# Side-chain replacements in an antibody Fv directed at a deoxynucleoside kinase

Target, deoxynucleoside kinase from Capnocytophaga (possibly a single domain): MEEFVKLVEHILYMENFNTAITPDLKQKFIELNRTYGNNVPDKYKADVNRLYNSFRDKQSVEVDSNAYAVS

Starting Fv, with heavy (HC) and light (LC) chains each numbered sequentially: VH: QVQLVQSGAEVKETGESLNISCKVSGNISGDFLISWVRQMPGNGLEWMGRINIDKSDTNYRPSFQGHVTISADKSTSTAYLQWRSLKASDTAMYYCARMMFGLSTWDTSKIGFDIWGQGTMVTVSS VL: EIVMTQSPLTLPVTPGAPASISCRSSQSLLFGLHLTLLDWYLQKPGQSPQLLIYLASNRFSGVPDRFSGSGSGTDFTLKISRVEAEDVGVYYCMQSGKISDFGQGTRLEIK

A model of the two together, with the target as the first chain:
Amino acid sequence: MEEFVKLVEHILYMENFNTAITPDLKQKFIELNRTYGNNVPDKYKADVNRLYNSFRDKQSVEVDSNAYAVS
Amino acid sequence: QVQLVQSGAEVKETGESLNISCKVSGNISGDFLISWVRQMPGNGLEWMGRINIDKSDTNYRPSFQGHVTISADKSTSTAYLQWRSLKASDTAMYYCARMMFGLSTWDTSKIGFDIWGQGTMVTVSS
Amino acid sequence: EIVMTQSPLTLPVTPGAPASISCRSSQSLLFGLHLTLLDWYLQKPGQSPQLLIYLASNRFSGVPDRFSGSGSGTDFTLKISRVEAEDVGVYYCMQSGKISDFGQGTRLEIK
Repeated sequence: MEEFVKLVEHILYMENFNTAITPDLKQKFIELNRTYGNNVPDKYKADVNRLYNSFRDKQSVEVDSNAYAVS
Repeated sequence: QVQLVQSGAEVKETGESLNISCKVSGNISGDFLISWVRQMPGNGLEWMGRINIDKSDTNYRPSFQGHVTISADKSTSTAYLQWRSLKASDTAMYYCARMMFGLSTWDTSKIGFDIWGQGTMVTVSS
Repeated sequence: EIVMTQSPLTLPVTPGAPASISCRSSQSLLFGLHLTLLDWYLQKPGQSPQLLIYLASNRFSGVPDRFSGSGSGTDFTLKISRVEAEDVGVYYCMQSGKISDFGQGTRLEIK
């Protein structure tokens, strides 16, 4: 749980700088979200949902710049 | 290994324009955040602003907005600090610095200016 | 903008003695529940600044273990357990929001 919350906080901090989230971090987020996503502190529930949808949607958009890309 | 290499020292007069550079060398992946930091003679460090080189997204300390322009050339991985009209108070050492996010492993919390350029001394005479 | 206030501004130290530098912020530096956005830098004479401590308490790679950072919220401390001659320089705390703000610096001197 603490590991997942720390990962979420790092991603939110990176978004303050408009930095791209790497495929490895996206994959790690998705992996931990399966285990811990339902039990995150309430303050992060909306952010977790937003990040999940964003990372899932990007898997289907870009082929050459995203590890999760689908044609 | 990533390095920040700055352009050479400048001696200018009040009212002249100036463009100094910070070239990122080495193997780079992802977004790259460069900040400019001023150090006036005998004084401390003062953050001026930042650019995301890949996105050309800038943020300024309000006191520097409108006085300087921060820009980048993504194709050369170079950030720039530019003045349209120098003032004597612009006499200072100027550093560029990279902010790194170490985020590919479980022990990834590396946030800070981990790499600094060598500095560019700018001297502005009246 | 966050005001970062260091004390003392000048710190004369006998070689081998401990040193302690205080940094206070005008606002909490806590981002979320776990990220304390406070760094410490050393600028040795004639050199560019170098990162010592990030996220309040983590030593950067290659920094000797005699350096330690602590604190939370608005009050932070850098400690040097045994000062060496190579530690001379100006120490800065910095907060890492959308704007970065440095403290005034603390000049460490050997007496």

All structures and outcomes here are computed from predicted interfaces rather than measured.

## 1. LC F31->R and LC G32->W

In CDR-L1, LC F31 rests against target L12 and Y13, while LC G32 grazes target E9, K43 and Y44. With both replacements, predicted binding strength shrinks sharply, and the starting design remains the incumbent. No reliable pose emerges, so contacts cannot explain the loss.

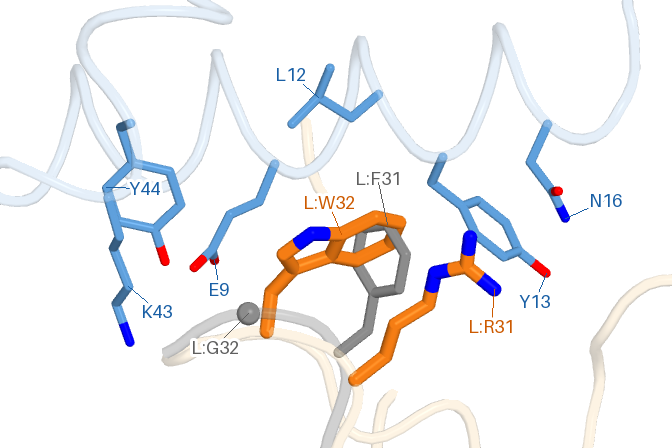
LC G32->W and LC F31->R near target E9, L12, Y13 and Y44, with old side chains gray, new ones orange and target residues blue. Only one of the repeated predictions is pictured each time, with dashes for its possible hydrogen bonds; the description keeps to bonds found in a majority of the models.

## 2. HC S109->A and LC K98->L

HC S109 in CDR-H3 hydrogen-bonds to target H10, and LC K98 in CDR-L3 touches target N16. The net prediction is essentially unaffected binding, so the incumbent stays. The alanine contacts target H10 without a hydrogen bond, and the leucine meets target N16 and F17. New packing may offset lost polar contact.

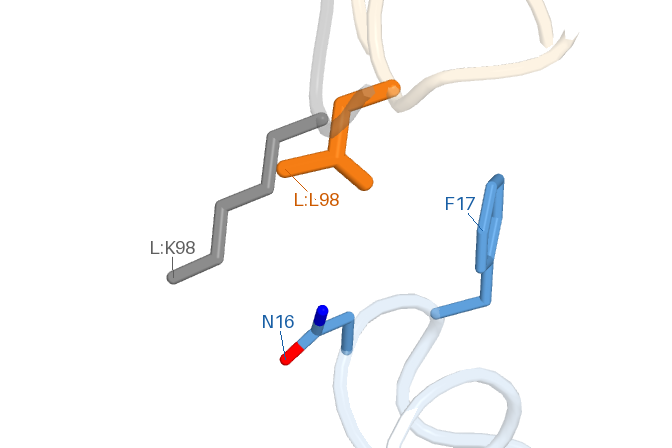
LC K98->L beside target N16 and F17.

## 3. HC M99->F and HC L103->F

Within CDR-H3, HC M99 lies against target F17, and HC L103 only brushes target L25. Against the incumbent, the variant's computed binding is judged better, and both replacements are kept. HC F99 adds target Y13, while HC F103 spans target K6, L7, H10, L25 and K28. The rings probably cover the helical surface more fully, though their contributions are not separated.

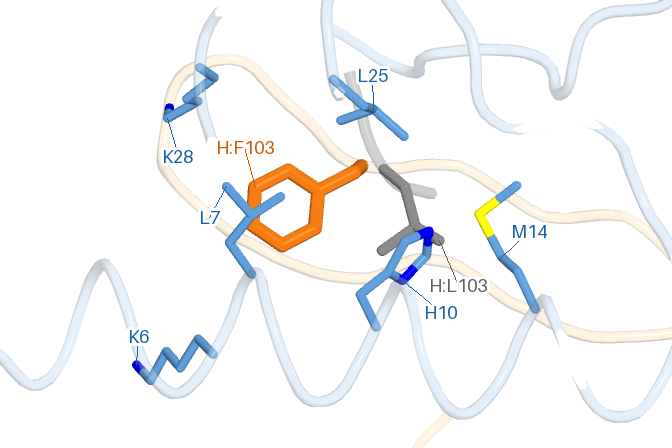
HC L103->F among target K6, L7, H10, L25 and K28.

## 4. LC G32->T and LC K98->N

LC G32 skims target E9, K43 and Y44, and LC K98 contacts target N16. For this variant, predicted binding strength shrinks, and the incumbent stands. The threonine hydrogen-bonds to target E9 and touches Y44, but the asparagine scarcely reaches target N16. Losing that packing, or glycine's flexibility, may outweigh the new bond.

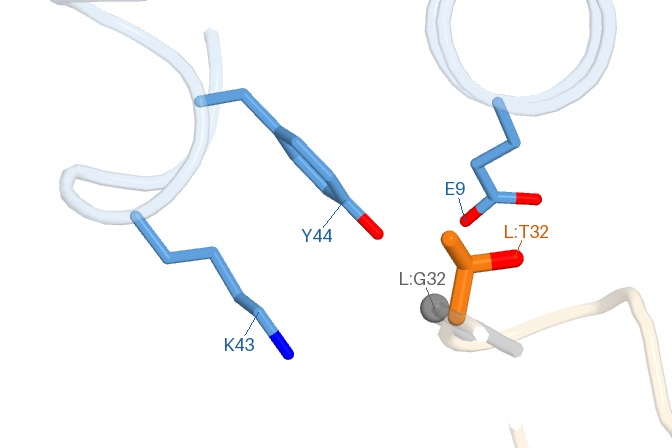
LC G32->T near target E9, K43 and Y44.

## 5. LC L33->I and LC S96->R

LC L33 touches target Y44 and hydrogen-bonds through its backbone to target E9. LC S96 bonds to target Y13 through both backbone and side chain. The prediction is much poorer binding, and neither replacement is kept. Isoleucine preserves leucine's contacts, whereas arginine loses the side-chain bond, and HC F99 also parts from target Y13. Arginine may crowd this tyrosine.

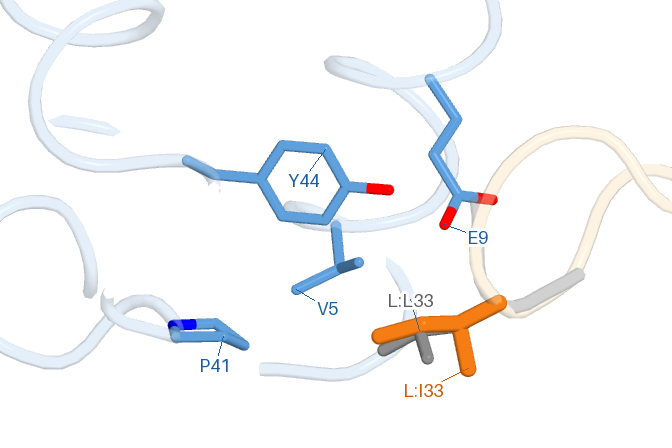
LC L33->I beside target V5, E9, P41 and Y44.

## 6. HC I28->L and LC H34->F

HC I28 in CDR-H1 makes no consistent target contact. LC H34 lies along target E2, V5, K6 and E9, hydrogen-bonding to both glutamates. Modelled binding is judged about equivalent to that of the incumbent, which stays. HC L28 likewise finds no steady partner. LC F34 retains the packing and backbone bond to target E9, suggesting that histidine's side-chain bonds are dispensable.

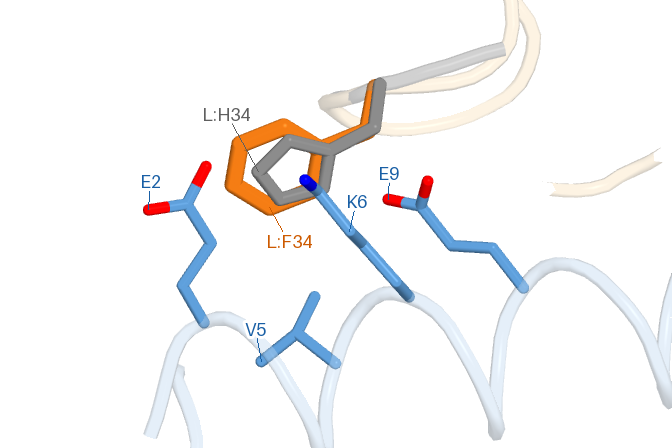
LC H34->F alongside target E2, V5, K6 and E9.

## 7. HC T105->D and LC L33->Y

HC T105 just reaches target K28, while LC L33 contacts target Y44 and, by its backbone, E9. Predicted binding strength grows, making this variant the incumbent. The tyrosine keeps those contacts and extends to target P41 and K43, and LC L35 gains target Y13. The aspartate remains marginal to target K28. Broader packing is a plausible cause, although charge attraction could contribute.

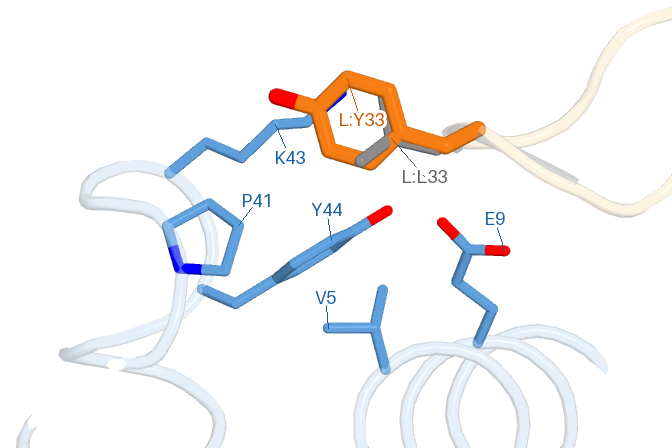
LC L33->Y with target E9, P41, K43 and Y44.

## 8. LC F31->L and LC H34->K

LC F31 now covers target E9, L12 and Y13, and LC H34 hydrogen-bonds to target E2 and E9. The computed result is far poorer binding, leaving the incumbent in place. Leucine retains only target Y13, while lysine keeps histidine's packing without its side-chain bonds. Since trial 6 tolerates losing those bonds, removal of one or both rings is the likelier cause.

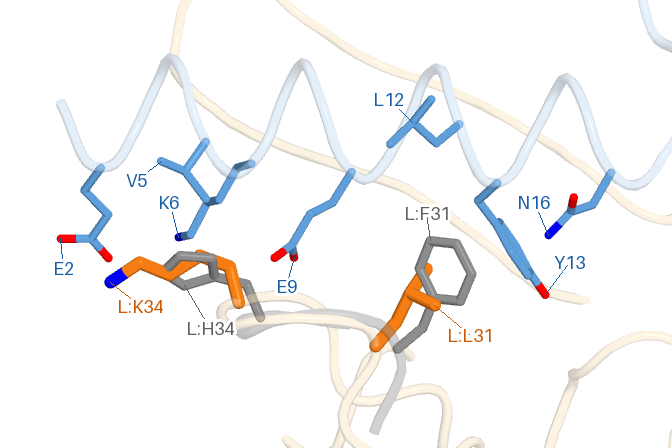
LC H34->K and LC F31->L near target E2, K6, E9, L12 and Y13.

## 9. HC F99->M and HC D107->G

HC F99 contacts target Y13 and F17. HC D107 forms a salt bridge with target K28 but sits near the like-charged target E3. Predicted binding is judged comparable, and the incumbent is retained. The restored methionine loses target Y13, and glycine removes both charge interactions, which may roughly cancel. This hints that HC F103 supplies most of the gain in trial 3.

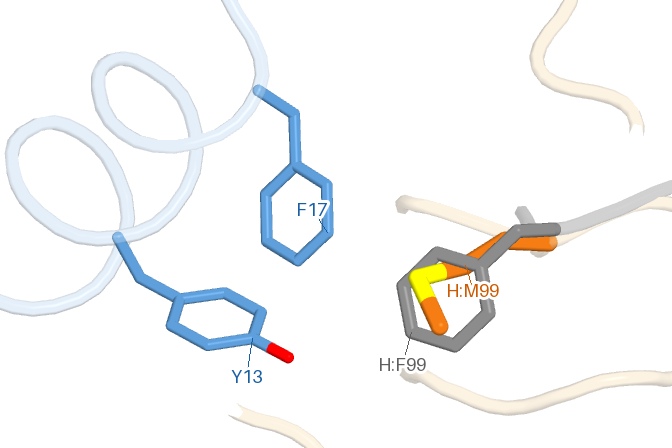
HC F99->M beside target Y13 and F17.

## 10. LC L37->F and LC K98->R

LC L37 in CDR-L1 abuts target Y13, and LC K98 rests on target N16. Expected binding strength shrinks greatly, and the pair is discarded. Arginine hydrogen-bonds to the backbone of target N16. Phenylalanine still touches target Y13, but HC F99 and LC L35 no longer do, suggesting that the larger ring displaces its neighbours.

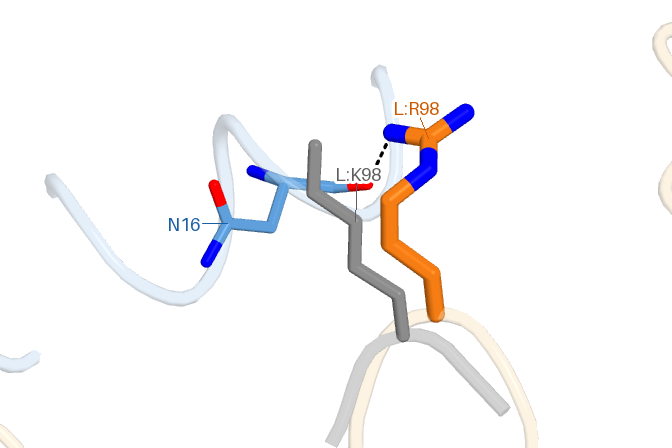
LC K98->R next to target N16.

## 11. HC F101->L and LC L35->P

HC F101 nestles among target Y13, M14, F17 and T19, while LC L35 meets target E9 and Y13. The modelled outcome is much poorer binding, so the incumbent holds. The variant cannot be placed with confidence. A lost aromatic anchor or a proline-distorted CDR-L1 is therefore only conjecture.

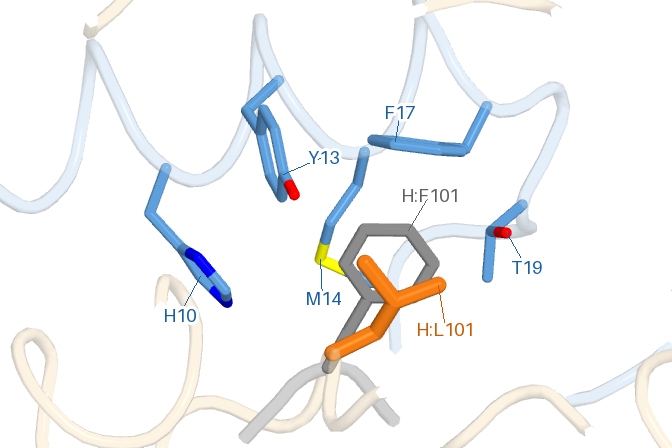
HC F101->L among target Y13, M14, F17 and T19.

## 12. HC K55->N and LC H34->R

HC K55 in CDR-H2 hydrogen-bonds to the backbone of target N18, and LC H34 contacts target E2, V5, K6 and E9. Computed binding is judged worse than that of the incumbent, which remains. Asparagine preserves the bond. Arginine gains a salt bridge to target E2 but loses packing on target V5 and E9, while HC F101 leaves target Y13. Shape may matter more than charge here.

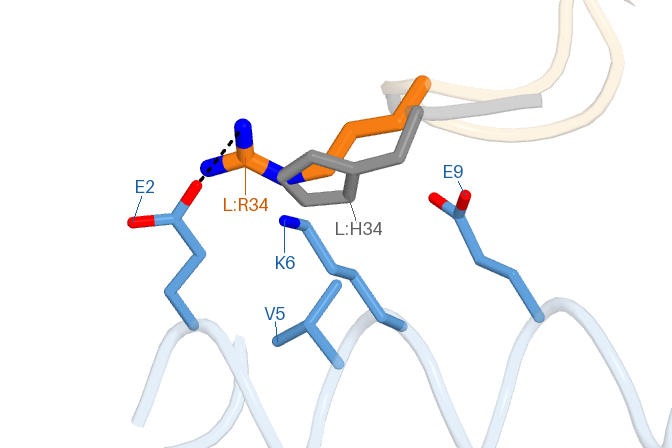
LC H34->R alongside target E2, V5, K6 and E9.

## 13. LC F31->G and LC L37->M

Both original residues touch target Y13, and LC F31 also covers target E9 and L12. Predicted binding strength falls steeply, and the incumbent is unchanged. There is no dependable pose to interpret, but the result fits the earlier losses that accompany removal of the LC F31 ring.

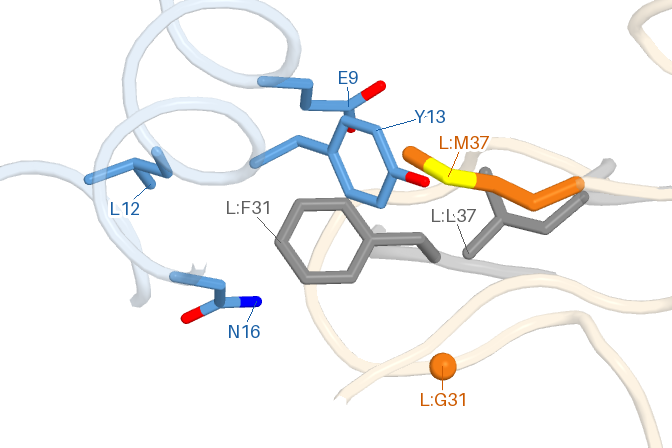
LC L37->M and LC F31->G, superimposed on the earlier design's pose, near target E9, L12, Y13 and N16.

## 14. HC F103->W and LC L37->Y

HC F103 contacts target K6, L7, H10, L25 and K28, and LC L37 borders target Y13. The prediction is far poorer binding, and neither replacement is adopted. Tryptophan loses target K28. Tyrosine hydrogen-bonds to target H10, while HC S109 loses its own bond there and HC F99 and HC I111 leave target Y13. Crowding at LC 37 would echo trial 10, though tryptophan may share responsibility.

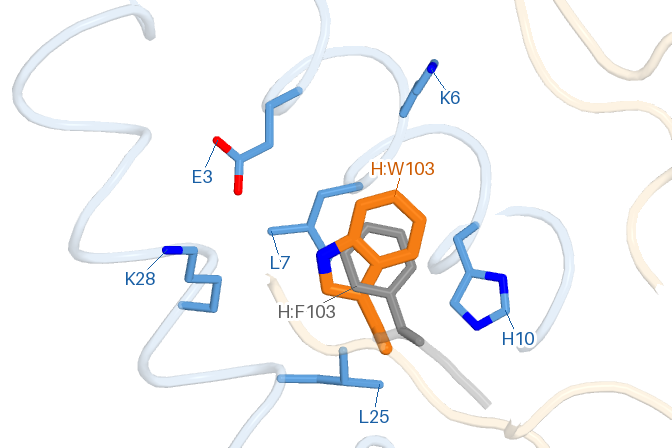
HC F103->W among target K6, L7, H10, L25 and K28.

## 15. HC L33->V and HC F103->Y

HC L33 in CDR-H1 rests on target F17 and T19, while HC F103 spans target K6, L7, H10, L25 and K28. Predicted binding is judged better, and the variant becomes the incumbent. Valine makes only glancing contact. Tyrosine packs against target L7, H10 and L25 and hydrogen-bonds to the L7 backbone. That bond may outweigh the reduced packing, although neither replacement is tested alone.

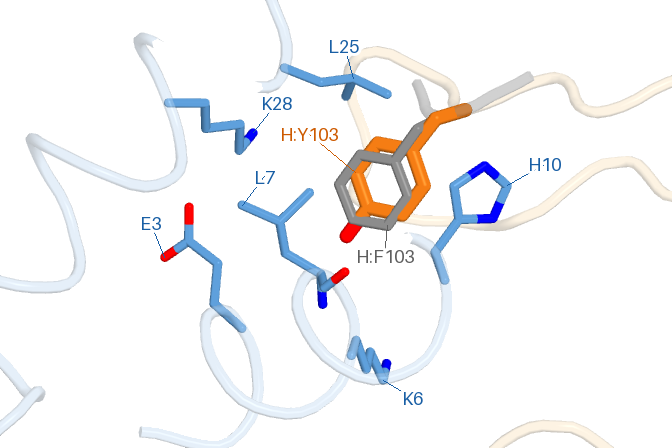
HC F103->Y with target L7, H10, L25 and K28.

## 16. HC D31->S and HC F101->Y

HC D31 touches target T19 and A20, hydrogen-bonding to the latter's backbone. HC F101 contacts target Y13, M14, F17 and T19. Modelled binding strength shrinks severely, and the incumbent stays. Serine has no stable contact, and tyrosine loses target Y13 and F17. Either a released target loop or a poorly accommodated hydroxyl could be responsible.

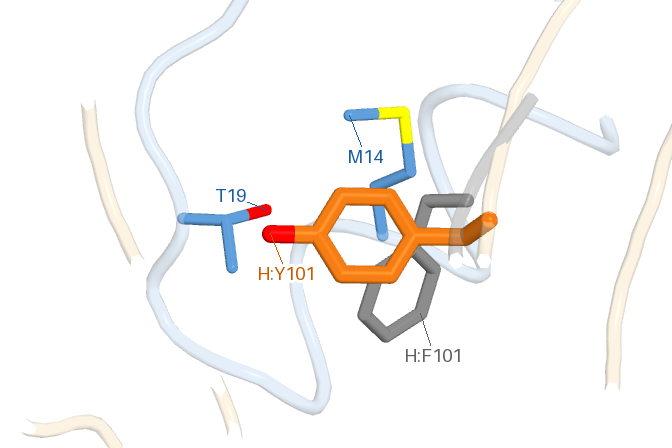
HC F101->Y beside target M14 and T19, with the old binder superimposed on the new pose.

## What the predictions favor

The best design comes from trial 15 and carries HC L33->V, HC M99->F, HC L103->Y, HC T105->D and LC L33->Y. Its interface is confidently modelled, and its predicted binding is far better than that of the starting Fv.

Final sequence: VH: QVQLVQSGAEVKETGESLNISCKVSGNISGDFVISWVRQMPGNGLEWMGRINIDKSDTNYRPSFQGHVTISADKSTSTAYLQWRSLKASDTAMYYCARFMFGYSDWDTSKIGFDIWGQGTMVTVSS VL: EIVMTQSPLTLPVTPGAPASISCRSSQSLLFGYHLTLLDWYLQKPGQSPQLLIYLASNRFSGVPDRFSGSGSGTDFTLKISRVEAEDVGVYYCMQSGKISDFGQGTRLEIK

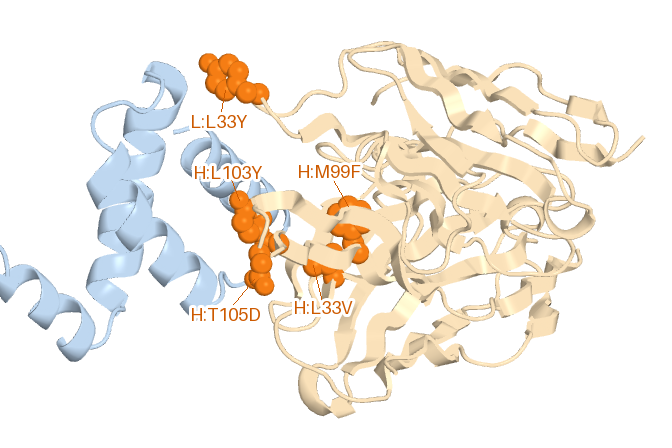
The final complex, with the target pale blue, the binder pale orange and side chains that differ from the start as orange spheres.

Because every trial pairs two replacements, preferences at single positions remain inferences. The predictions favor phenylalanine at HC 101 and LC 31, covering the helical patch of target L12, Y13, M14 and F17. They favor tyrosine at HC 103, bonded to the backbone of target L7, and at LC 33, reaching target P41, K43 and Y44. LC 34 suits a flat ring, histidine or phenylalanine, while HC 99 appears to accept methionine or phenylalanine.

Polar contacts frame this packing. The CDR-L1 backbone bonds to target E9, and HC D31, R50, N52 and K55 hold the target backbone between N16 and A20. Beside target Y13, the models favor retaining leucine at LC 37 and the small serine at LC 96. They disfavor added bulk at those two positions, long cationic side chains at LC 34, and every tested departure from phenylalanine at LC 31 or HC 101.